# What makes a minibinder better against a Bacteroidota glyoxalase

The target is a glyoxalase from Bacteroidota; the sequence shown may be one domain of it.

Target sequence: MIKGLFETHIEVSNMEEAIAFYSNILNLELAHIDHPRRIAFLWLTPAKKAMLGLWEKPSPIQKRHFAFQCDLEFIRDSAVSWLEKNDLKPYNFLNNGSAEPMVFAWMPAIAIYFDDPDGNSLEFISMLEGQGLPELGVINYVDWLKITETIQKPT

Starting binder, the first baseline: QPPTYTLVLGFRLLIEERDALRAAGSDPEARERAEETARRLDEVAAQLSPEDLARFDEAEELFLDDQ

Predicted structure:
């Protein structure tokens, strides 16, 4: 039976520039390059648990989306500043002019987005504790805390 | 005890009302949205069990402190 997603790939317009972005900026470990096919394979953390493939294609590439699992504390406290320091543009799911990370209340999870150099949509995401509340939709983290505090009283 | 659908709808309406009130200084339509949302909140609160109403009232107080 299926136990999880092991590997996905995205298209990039220049494999060597993409390797620099994903390994030097995003700190992923380069695992292997298939030179005839122009594919770079990178380990996701922890190594040997999952892979990202970077497949070189002529422009325009077919843009895709995927998410990196991260620590809650990183997304909550650091990710926006970290992205800006690296000359990346953070945005949230609501596209509301703010870079504030948002909560998908149905999972529940906190997330923030940014694009790679080719416009692939990337995401940092972490699951939150507690029961999903799908009717809330997408809300900010402070509101999530206020609501869940009132629900999570001892019973 | 998981919250009821009606209670979670109440939480969503609290957020919508706060956001509409914050926009009302620069968007005349936001004041109307806040008034409509407040009417819907009254309807939702009337349907809540005593336990859920207590949860709703606590959340409402927390949202009032969010200025």

No assay was run: the structures, like every effect on binding described here, are predicted by a model.

## Ile15 and Phe63, facing the target's helix

The first mutant carries one mutation, I15V, in the binder's helix 1. It ranks far worse than the baseline. Ile15 packs on the target's Ile139, in a strand, and Asp143, in a helix. With Val15, the model no longer settles on a reliable placement of the binder, so there are no new contacts to compare. Valine is also greasy but slightly smaller than isoleucine, so a less well filled space is a plausible cause. The size of the predicted drop is still striking for so small a change.

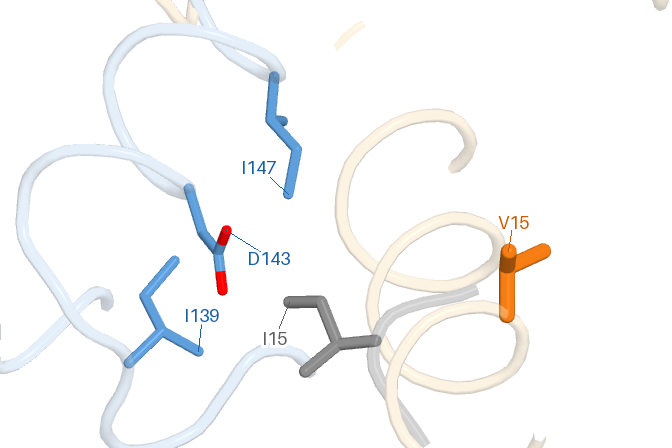
Close-up of I15V laid onto the baseline's pose, with the old side chain in gray, the new one in orange and the target's Ile139, Asp143 and Ile147 in blue. Here and below, any dashes link polar atoms that lie close in one sampled model; some don't hold up in repeat predictions, and the text doesn't count them.

Next comes F63H, in the binder's helix 3, again as a single mutation. It is computed to be highly unfavorable. In the baseline, Phe63 lies against the target's Asp143, Lys146 and Ile147, a patch that mixes charged and greasy side chains. The prediction for His63 gives no dependable pose. Histidine keeps an aromatic ring but is much more polar than phenylalanine, which probably suits the greasy part of this patch less well.

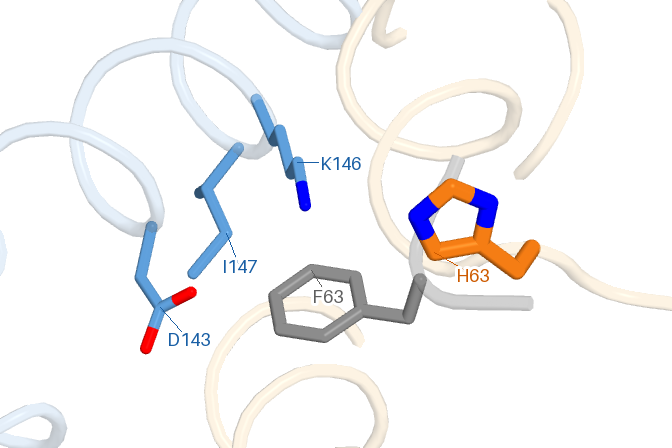
Close-up of F63H laid onto the baseline's pose, with the target's Asp143, Lys146 and Ile147.

Another mutant combines I15T in helix 1 with R55L and A59S in helix 3. The predicted effect is strongly negative. Ile15 has the contacts with Ile139 and Asp143 described above. Arg55 makes only light contact with the target's Thr150, Ile151 and Thr155, and Ala59 only grazes Thr150. No trustworthy arrangement comes out for the mutant. Threonine is smaller and more polar than isoleucine, so I15T may well contribute, but the three mutations are not separated here.

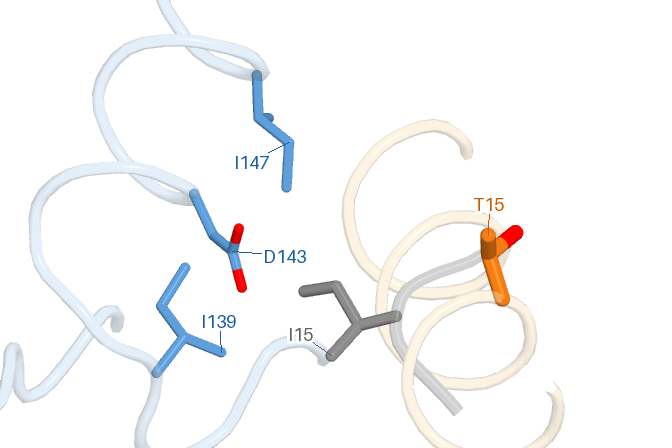
Close-up of I15T laid onto the baseline's pose, with the target's Ile139, Asp143 and Ile147.

Q1S, F63I and D66G are tried together. This mutant ranks far worse than the baseline. Gln1, in the binder's leading loop, has no lasting contact with the target. Phe63 packs as before, and Asp66, near the end of helix 3, forms a salt bridge with the target's Lys146 while sitting close to Asp143, which is also negative. The mutant's placement is again unreliable. D66G removes the negative charge that pairs with Lys146, a possible factor, but the blame cannot be assigned from this combination.

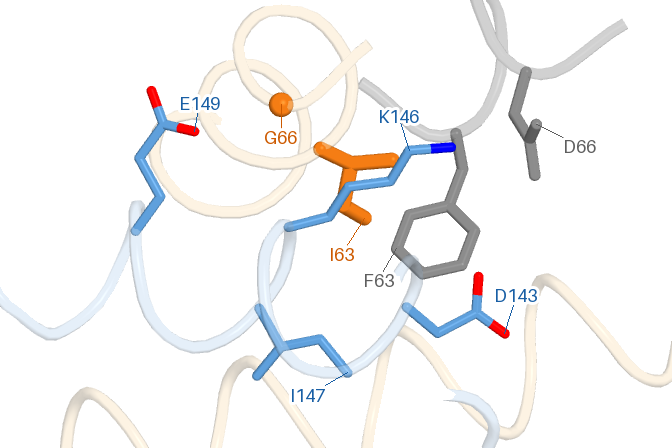
Close-up of F63I and D66G laid onto the baseline's pose, with the target's Asp143, Lys146, Ile147 and Glu149.

## Positions 5 and 12 on helix 1

The following mutant has four mutations: Y5F and R12K in helix 1, and E58I and D66E in helix 3. It is computed to be highly unfavorable. In the baseline, Tyr5 packs on the target's Glu135, and Arg12 lightly touches Glu135 and Leu136. Glu58 packs on Thr150 and Lys153 and forms a salt bridge with Lys153, although the target's Glu149 is a like charge nearby. Asp66 pairs with Lys146. The model finds no stable docking for the mutant. E58I gives up a charge that has a partner, while D66E keeps its charge on a longer side chain; which mutation matters most is unresolved.

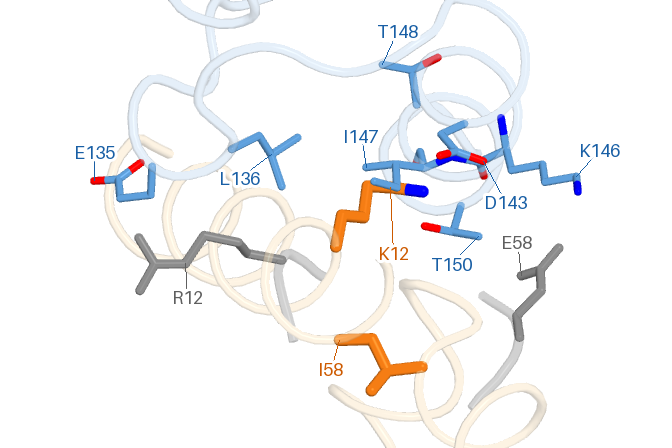
Close-up of E58I and R12K laid onto the baseline's pose, with target residues including Glu135, Leu136, Lys146 and Thr150.

R12K is now tested alone. The mutant ranks far worse, so this mutation is enough by itself to spoil the prediction. That is surprising from the contacts, since Arg12 has only a light touch on the target's Glu135 and Leu136 in this baseline, and the mutant has no reliable pose to inspect. Lysine keeps the positive charge, so charge alone does not seem to be what position 12 supplies. Arginine's larger head group, able to form more hydrogen bonds, may be what is missed.

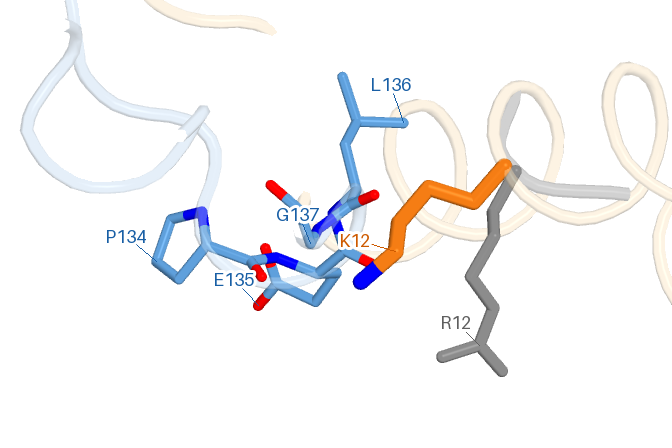
Close-up of R12K laid onto the baseline's pose, with the target's Pro134, Glu135, Leu136 and Gly137.

Y5K, also a single mutation, replaces the tyrosine near the start of helix 1. This mutant ranks better than the baseline. Tyr5 packs on the target's Glu135, and Lys5 does the same. The likely gain is one of charge: a positive side chain now lies against a negative one, although the model shows packing and no salt bridge. Elsewhere, the binder's Arg55 now packs on the target's Thr155. Y5K is carried forward, and the baseline now has Lys5.

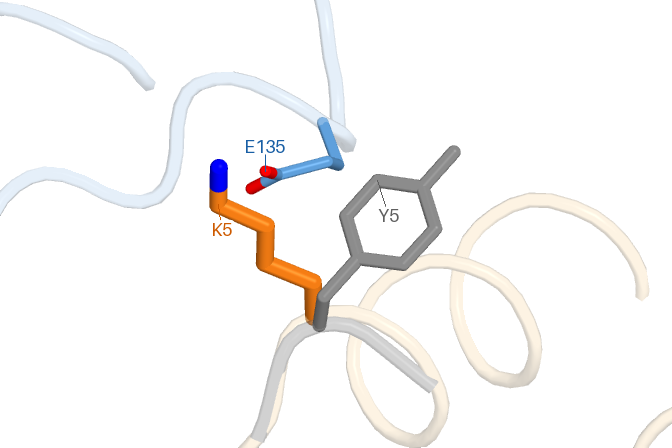
Close-up of Y5K, with the target's Glu135.

## The leading loop, Leu62 and Phe63

On the new baseline, P3M, L9K, R12A and F63R are made together. The predicted effect is strongly negative. Pro3, in the leading loop, packs on the target's Leu133 and Ile151, and Leu9 only brushes Glu135. Arg12 is now better engaged than at the start: it packs on Leu136, and its side chain hydrogen-bonds to that residue's backbone. Phe63 still covers Asp143, Lys146 and Ile147. The mutant has no pose worth trusting. R12A removes a hydrogen-bonding side chain and F63R puts a positive charge near Lys146, so either could hurt, but neither is isolated.

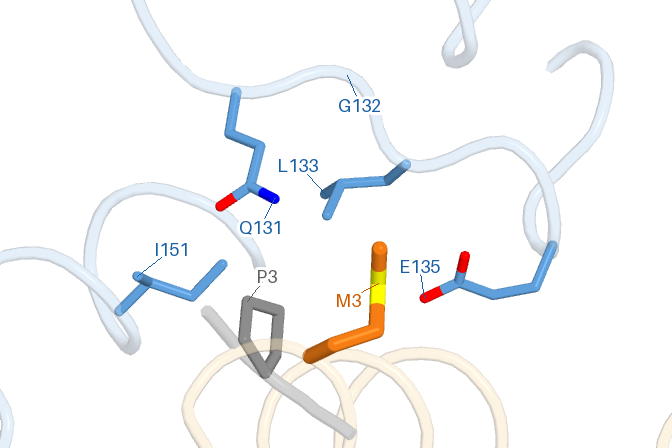
Close-up of P3M, with the target's Gln131, Gly132, Leu133, Glu135 and Ile151.

L62R is a single mutation in helix 3. It ranks far worse than the baseline. Leu62 packs on the target's Lys146, and its backbone hydrogen-bonds to the same residue. Arg62 loses both contacts and forms a salt bridge with Glu149 instead. The binder also shifts on the target: Lys5 no longer packs on Glu135, Ile15 on Asp143, or Arg55 on Thr155. A charged side chain is probably a poor substitute for a greasy one here, and the new salt bridge does not make up for the losses in the prediction.

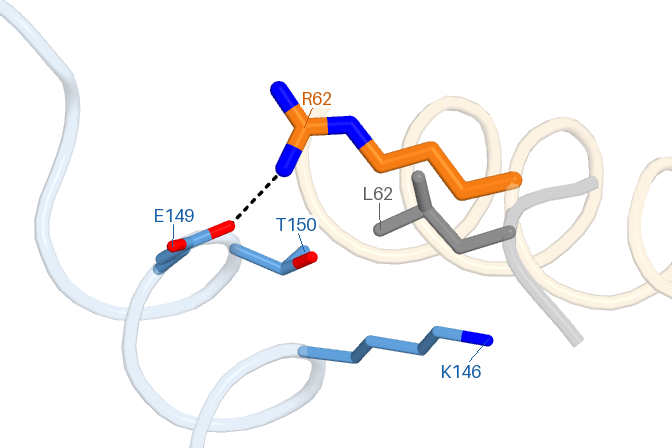
Close-up of L62R, with the target's Lys146, Glu149 and Thr150.

The next mutant joins L9I in helix 1, D42R in helix 2 and F63I in helix 3. Its predicted effect is positive. Ile9 now packs on the target's Glu135, which Leu9 barely reached. Position 42 has no steady target contact before or after. Ile63 keeps Ile147 but gives up Asp143 and Lys146, and Arg55 loses Thr155. The contact changes are mixed, so they don't explain the gain, and the three mutations can't be ranked against each other. The result does show that isoleucine is tolerated at position 63 in this setting, which fits a need for a greasy side chain there. All three mutations join Y5K in the baseline.

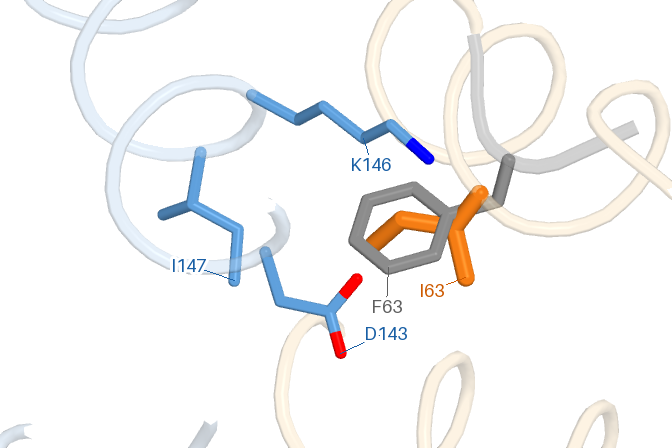
Close-up of F63I, with the target's Asp143, Lys146 and Ile147.

## The turn between helices 1 and 2

P28G changes a residue in the binder's helix 2. The mutant ranks far worse. Pro28 has no steady contact with the target, so the interface offers no explanation, and the mutant's pose is not dependable. Glycine is far more flexible than proline, so the cause may lie in how well the binder holds its own shape.

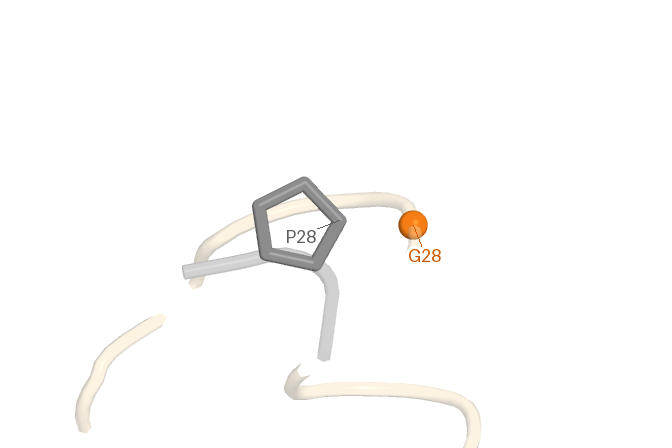
Close-up of P28G laid onto the baseline's pose, where no target residue is close enough to be drawn.

G25P makes the opposite kind of swap in the nearby loop. It is computed to be highly unfavorable. Gly25 does not steadily touch the target either, and again the model fails to place the mutant reliably. Proline is rigid where glycine is flexible, so the loop may no longer be able to take the shape it needs; the contacts themselves are silent on this.

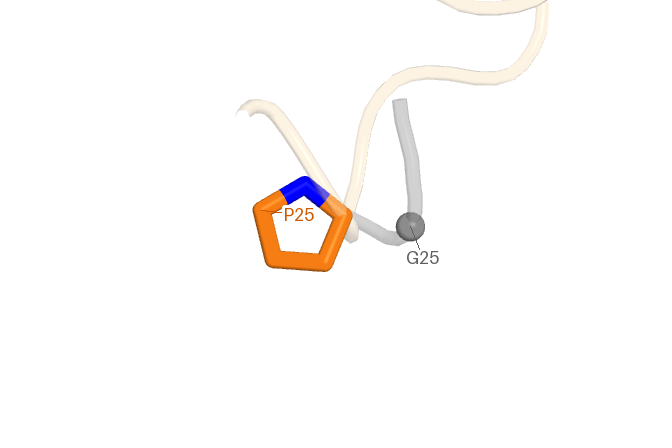
Close-up of G25P laid onto the baseline's pose, where no target residue is close enough to be drawn.

## Arg12 again, and the Thr150 end of helix 3

R12H returns to position 12 as a single mutation. The mutant ranks far worse than the baseline. Arg12 now packs on the target's Leu136, and its side chain hydrogen-bonds to the backbones of Leu136 and Val138. His12 keeps the packing and the bond to Leu136 but loses the one to Val138. Histidine is shorter than arginine and offers fewer hydrogen bonds, which probably accounts for part of the predicted drop.

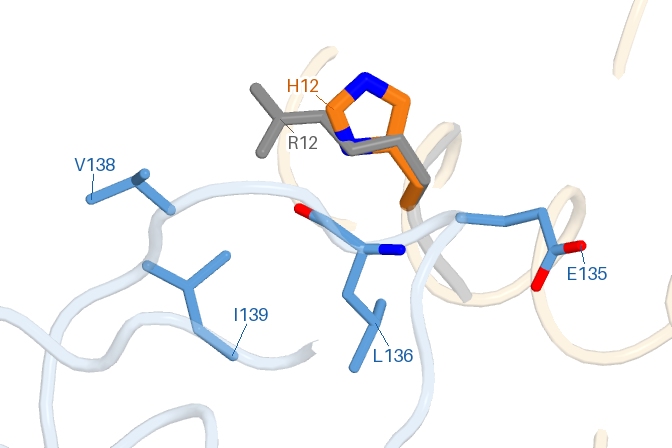
Close-up of R12H, with the target's Glu135, Leu136, Val138 and Ile139.

Four helix 3 mutations come together next: L53R, E58K, A59V and D65G. This mutant ranks better than the baseline. Positions 53 and 65 have no steady target contact before or after. Glu58 packs on Thr150 and Lys153 and has a salt bridge with Lys153; Lys58 keeps only the packing on Thr150. Ala59 barely meets Thr150, whereas Val59 packs on both Ile147 and Thr150. Ile63 trades Ile147 for Asp143. Valine's larger greasy surface is a plausible contributor, but no mutation is tested apart from the others. All four enter the baseline.

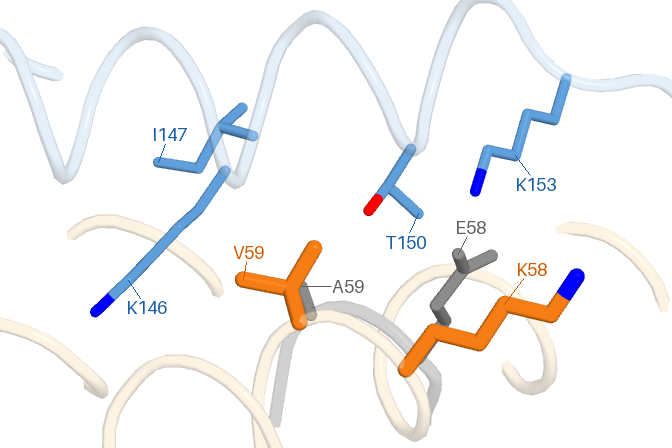
Close-up of E58K and A59V, with the target's Lys146, Ile147, Thr150 and Lys153.

P3A, F11R, E51A and L62D form another combined mutant. The predicted effect is strongly negative. Pro3 packs on the target's Ile151, Phe11 on Ile147 and Ile151, and Leu62 on Lys146, while Glu51 has slight contact with Thr155. The mutant yields no reliable pose. F11R places a charge where an aromatic ring meets two isoleucines, and L62D also swaps a greasy side chain for a charged one. Both are likely to hurt, though their shares are unknown.

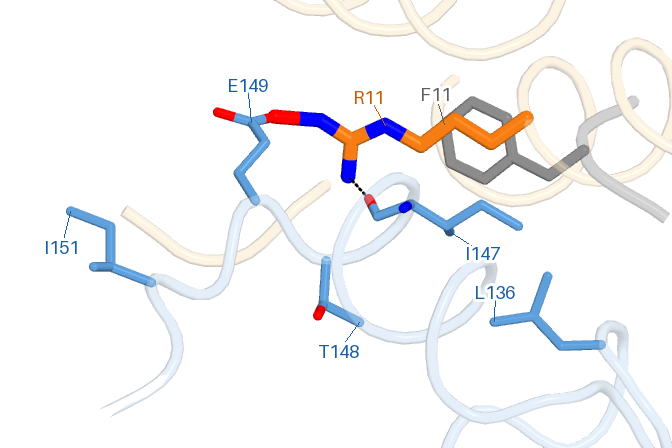
Close-up of F11R, with the target's Leu136, Ile147, Thr148, Glu149 and Ile151.

K58R is a single mutation at the Thr150 end of helix 3. It ranks about level with the baseline. Lys58 packs on the target's Thr150, and so does Arg58. Both side chains are long and positively charged, which fits the near-absence of a predicted effect. The baseline keeps Lys58.

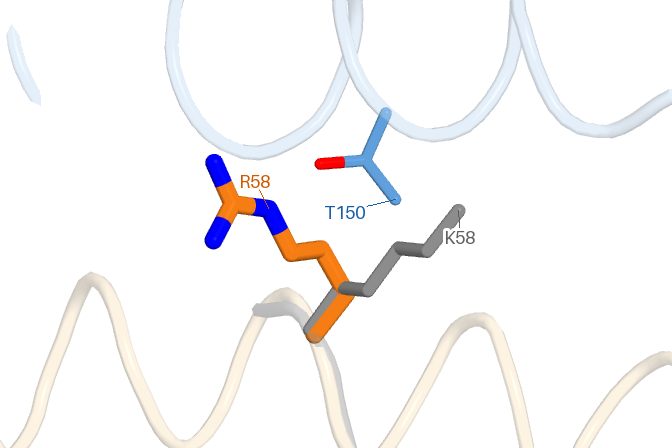
Close-up of K58R, with the target's Thr150.

The best design overall is therefore the baseline with Y5K, L9I, D42R, L53R, E58K, A59V, F63I and D65G. It ranks far better than the starting binder.

Best design: QPPTKTLVIGFRLLIEERDALRAAGSDPEARERAEETARRLREVAAQLSPEDRARFDKVEELILGDQ

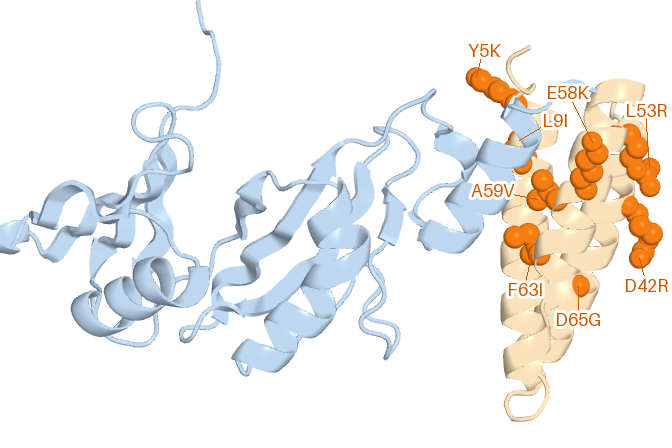
The whole final complex, with the target in pale blue, the binder in pale orange and the side chains that differ from the start as orange spheres.

## What this target wants from a binder

The predictions favor a greasy face on the binder, bordered by well-placed charges. Ile15, against the target's Ile139 and Asp143, is best kept: even valine ranks far worse. Position 62 favors leucine over arginine beside Lys146, and aspartate fares badly there in a combination. Position 63 appears to need a greasy side chain. Histidine alone fails, while isoleucine occurs in one improved combination and one poor one.

Arg12 looks hard to replace. Lysine and histidine each rank far worse alone, so the predictions favor arginine itself, reaching the backbones of Leu136 and Val138. At position 5, lysine is favored over tyrosine next to Glu135.

Other lessons are less certain. Ile9 against Glu135, and Val59 against Ile147 and Thr150, arrive in improved combinations but are never isolated. Lys58 also arrives in a group, though arginine serves about equally well there. Pro3, Phe11 and Asp66 change only in combinations that fail, so keeping them is the cautious choice. Val8 and Arg18, which meet the target at Leu133 to Leu136 and at Asp143, are never varied.

Away from the interface, the predictions favor leaving Gly25 and Pro28 alone. What to avoid, then, is trimming Ile15, placing a charge at position 62, replacing Arg12, and disturbing the turn between helices 1 and 2.